Scientist: What is the target, and where does the binder sit? These are the sequences.

Target: MQTLAQMDILVVDDDPDTRDLLRFMLEDEGAIVTVAPNAKEALSLLERELPKLLVSDVAMPEMDGFELIGRVRELPKGETLPAIALTAYAREEDRQAALRSGFNDYLTKPVDPLELIRLVQQYCLAFPPDA

Starting minibinder, 81 residues: STVRITVRFEGDDPEQLRQAVEWILTIARRFGLDVEVRVEGDTVTIEVRGLSPRQATAIAAYVRIIARELGLEVRVEVRTD

Colleague: It is the uncharacterized 14.6 kDa protein in the sodA1 3' region of Leptolyngbya boryana. Two binder helices cover a hydrophobic patch including target L21, F24, M25, P110 and P113, bordered by acidic residues such as D15, D17 and E27. All structures and outcomes here are computed, not measured.

Scientist: Where does T26R/I27F/F31L/R79E stand against the starting design?

Colleague: Slightly ahead in the predictions, so it becomes the incumbent. In the first helix, R26 forms a salt bridge with target D112, while F27 keeps target P113 and adds L21, F24 and M25. The smaller L31 keeps target F24 but loses M25, and E79, on a strand, makes no lasting contact. No single edit can take the credit.

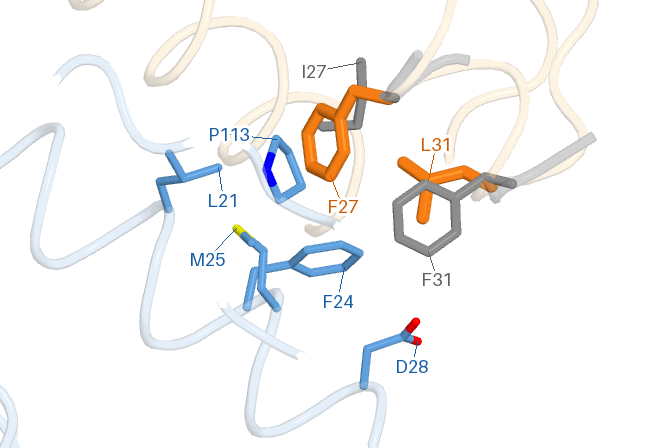
I27F and F31L, with old side chains gray and new ones orange, beside target L21, F24, M25, D28 and P113 in blue. In every panel, a dashed line is a polar contact in that particular model; only those that persist from model to model count as bonds in the text.

Scientist: Does F27I/Q55E/E69Y weaken binding?

Colleague: No, predicted binding looks unaffected, and the incumbent stays. I27 keeps target M25 and P113 but gives up L21 and F24. In the second helix, E55 and Y69 meet target F24 and P110 respectively, as their predecessors do.

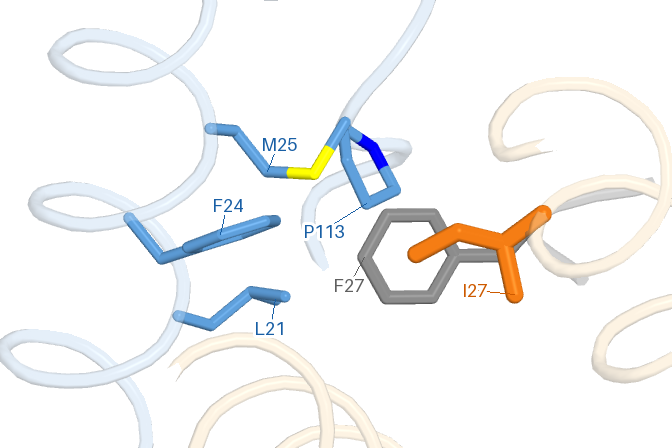
F27I beside target L21, F24, M25 and P113.

Scientist: How does W23F/L31R/E69Y change affinity?

Colleague: It is predicted to lower it. Binder positions 23 and 69 still lie against target P110, but R31 only grazes target F24, where leucine packs. A charge beside that hydrophobic surface may be costly, though the edits aren't separated.

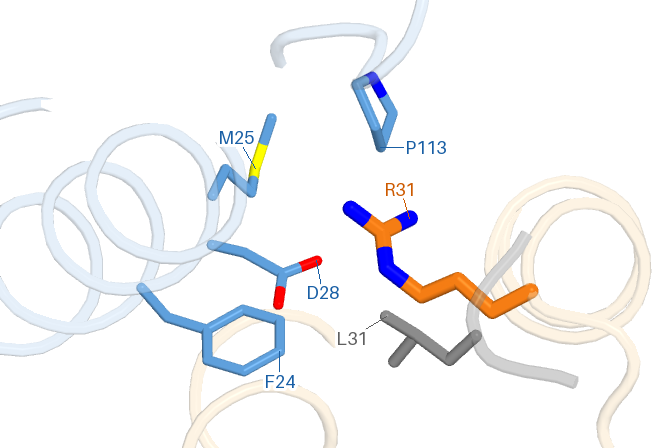
L31R beside target F24, M25, D28 and P113.

Scientist: Is F27I/I65L a gain in affinity?

Colleague: No, computed affinity falls. I27 retains only target M25, and L65 keeps target D17 and L21 but loses T18. Since F27I also appears in a neutral candidate, I suspect leucine's different branching fits poorly at 65.

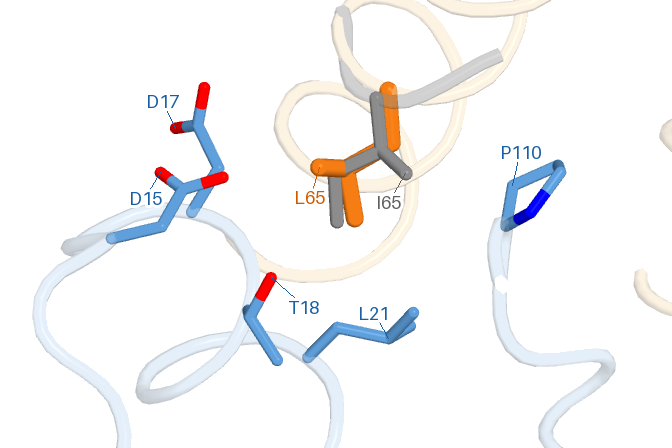
I65L beside target D15, D17, T18, L21 and P110.

Scientist: How would binding shift with F27I/T57K/E69H?

Colleague: It is expected to stay about the same. I27 holds only target P113, K57 merely brushes target D20 where threonine packs, and H69 keeps target P110. Binder R26 loses its salt bridge without an evident net cost.

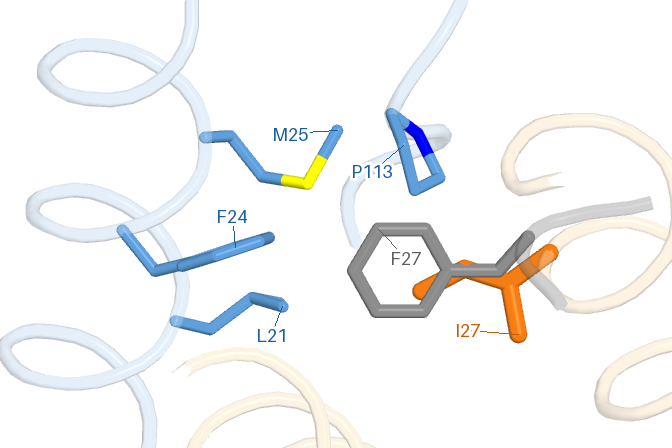
F27I with target L21, F24, M25 and P113.

Scientist: Where does F27I/T57K/E69Y stand relative to the incumbent?

Colleague: Ahead, by prediction, and all three edits carry forward. I27 rests on target M25, K57 skims target D20, and Y69 takes over glutamate's contact with target P110. Only position 69 differs from the previous candidate, so tyrosine beats histidine here, perhaps because its larger ring suits proline. Earlier Y69 candidates bring no gain, so the accompanying edits matter too.

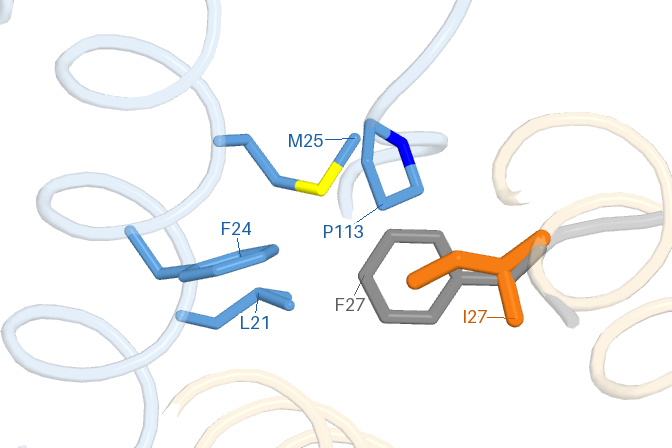
F27I near target L21, F24, M25 and P113.

Scientist: Does Q19Y weaken binding?

Colleague: Probably, according to the predictions. Neither residue at this first-helix position touches the target steadily, and binder R26 even gains packing against target D112. The contacts don't explain the result.

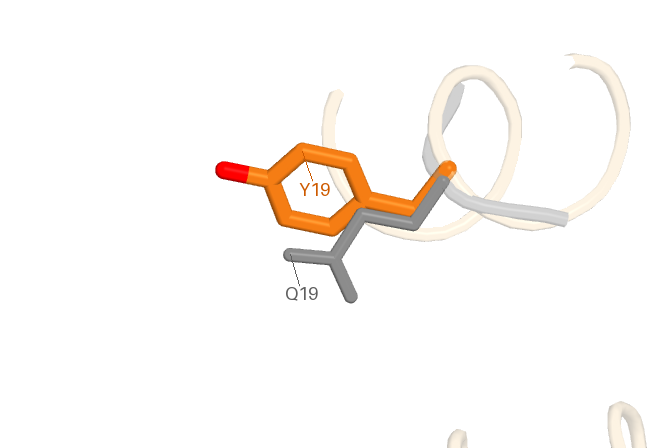
Q19Y, with no target residue close enough to draw.

Scientist: How does L31Y change affinity?

Colleague: It lowers modelled affinity. Tyrosine keeps target F24 and adds M25 and D28, while binder K57 gains a salt bridge with target D20. However, binder W23 loses target P110, and binder I65 loses target T18 and L21. The bulkier side chain may shift the binder, gaining local contacts at the expense of distant ones.

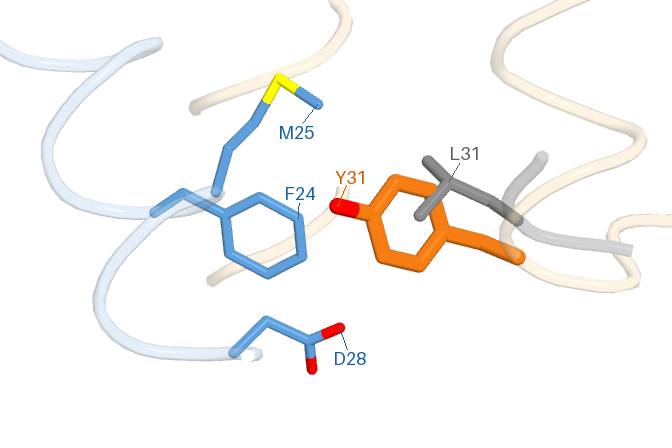
L31Y beside target F24, M25 and D28.

Scientist: Is V63I a gain-of-affinity edit?

Colleague: No, predicted affinity is essentially unchanged. Neither side chain at this second-helix position engages the target, which may be why the extra carbon matters little.

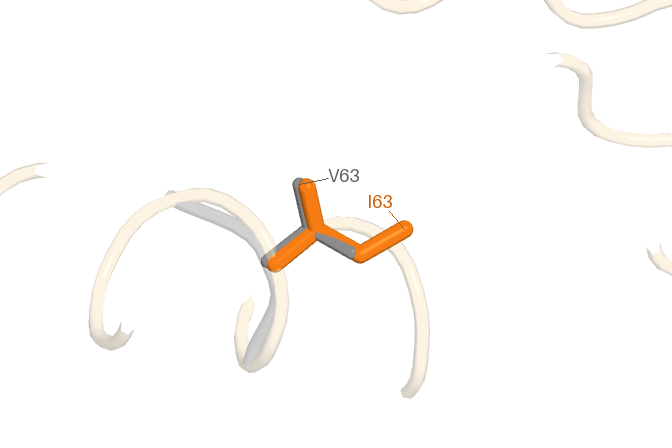
V63I, with no target residue within drawing range.

Scientist: How would binding shift if the binder took on I24M?

Colleague: No real shift is predicted, so the incumbent stays. Neither residue makes a stable target contact. Along the same helix, binder R30 trades target L114 for M25, P113 and a salt bridge with D28, apparently an even exchange.

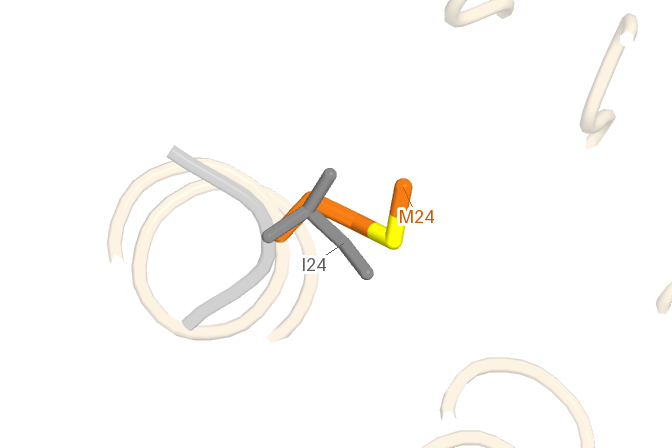
I24M, with no target residue near enough to show.

Scientist: Where does R30F stand against the incumbent?

Colleague: Slightly ahead in predicted binding, and it takes over. Arginine pairs with target E29 and touches L114, whereas phenylalanine lies against target P113, L114 and I117. Covering that nonpolar patch seems to outweigh losing both the salt bridge and binder Y62's contact with target P113.

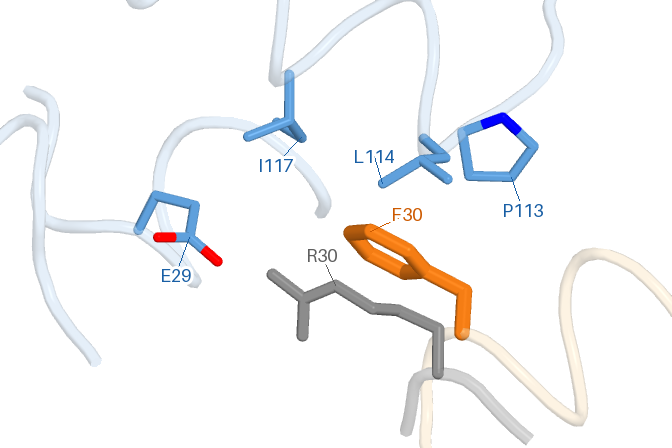
R30F beside target E29, P113, L114 and I117.

Scientist: Does F30R/R54L weaken binding?

Colleague: Yes, slightly, in the predictions. R30 regains target E29 but loses P113 and I117. In the second helix, L54 keeps target F24 but cannot form arginine's salt bridge with target E27. Reverting position 30 could explain the small drop, so that bridge may contribute little.

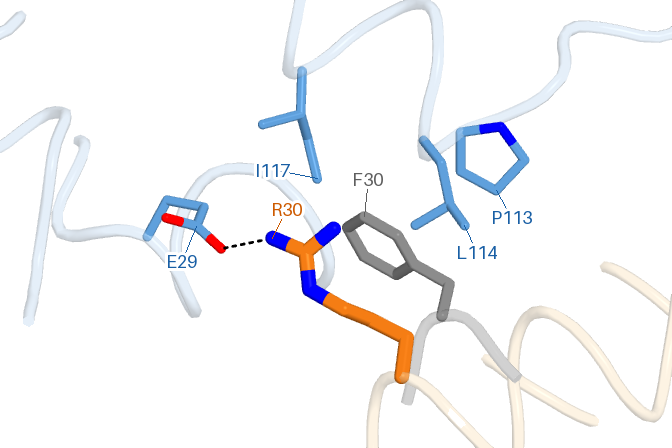
F30R beside target E29, P113, L114 and I117.

Scientist: How does Q16R/F30R/T80E change affinity?

Colleague: Computed affinity goes down. R30 again exchanges hydrophobic packing for target E29, and binder Y62 loses its hydrogen bond to the target V111 backbone. Binder positions 16 and 80 have no steady partner on the target before or after, leaving their contribution unexplained.

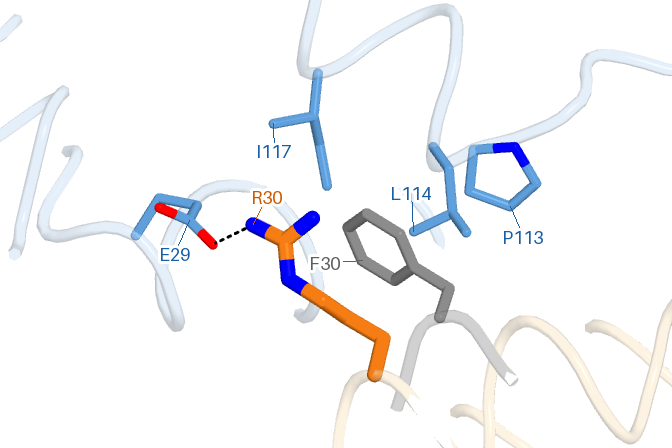
F30R with target E29, P113, L114 and I117.

Scientist: Is Y62W/V78I a gain in affinity?

Colleague: No, predicted affinity drops sharply. W62 keeps target L21 and contacts P110 and V111, but loses tyrosine's hydrogen bond to the V111 backbone. Binder W23 and R26 also lose target D112. Strand position 78 stays off the interface, so I suspect tryptophan's bulk and missing hydroxyl, though it isn't tried alone. That hydrogen bond also disappears in neutral candidates, so its loss is unlikely to be the whole cause.

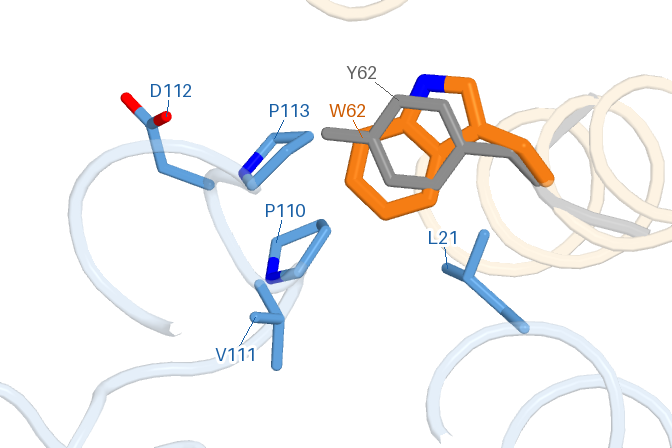
Y62W beside target L21, P110, V111, D112 and P113.

Scientist: How would binding shift with F30R/I66M?

Colleague: It is expected to weaken. R30 gives up target P113 and I117, while M66, in the second helix, loses isoleucine's contact with target P110. Both losses of nonpolar packing may contribute.

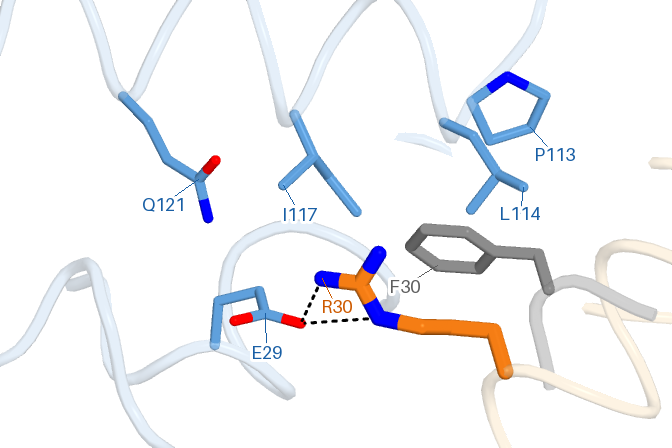
F30R beside target E29, P113, L114, I117 and Q121.

Scientist: Which design is best overall?

Colleague: The one carrying T26R/R30F/F31L/T57K/E69Y/R79E, with position 27 back at isoleucine. It is predicted to be far better than the start, with a confidently modelled interface.

Final sequence: STVRITVRFEGDDPEQLRQAVEWILRIARFLGLDVEVRVEGDTVTIEVRGLSPRQAKAIAAYVRIIARYLGLEVRVEVETD

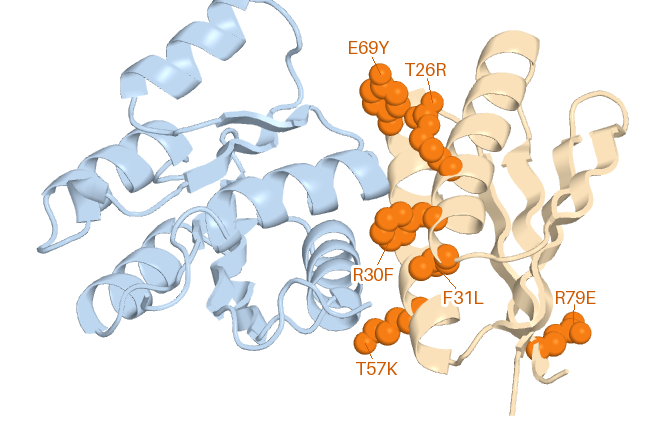
The final complex, with the target pale blue, the binder pale orange and side chains that differ from the start as orange spheres.

Scientist: What does this target want from a binder?

Colleague: The predictions favor a hydrophobic face edged with positive charge. Binder F30 covers target P113, L114 and I117, while binder W23, I66 and Y69 gather around target P110. Tyrosine suits position 62, meeting target L21 and the V111 backbone. Medium-sized aliphatic residues complete the face: I27 at target P113, L31 at target F24, and I65 at target T18 and L21. Binder R26, R54, R64 and R68 pair with the acidic rim, though no candidate isolates their value.

The predictions disfavor tyrosine at 31 and probably at 19. On the less direct evidence of combined edits, they also argue against arginine at 31, leucine at 65, methionine at 66 and especially tryptophan at 62.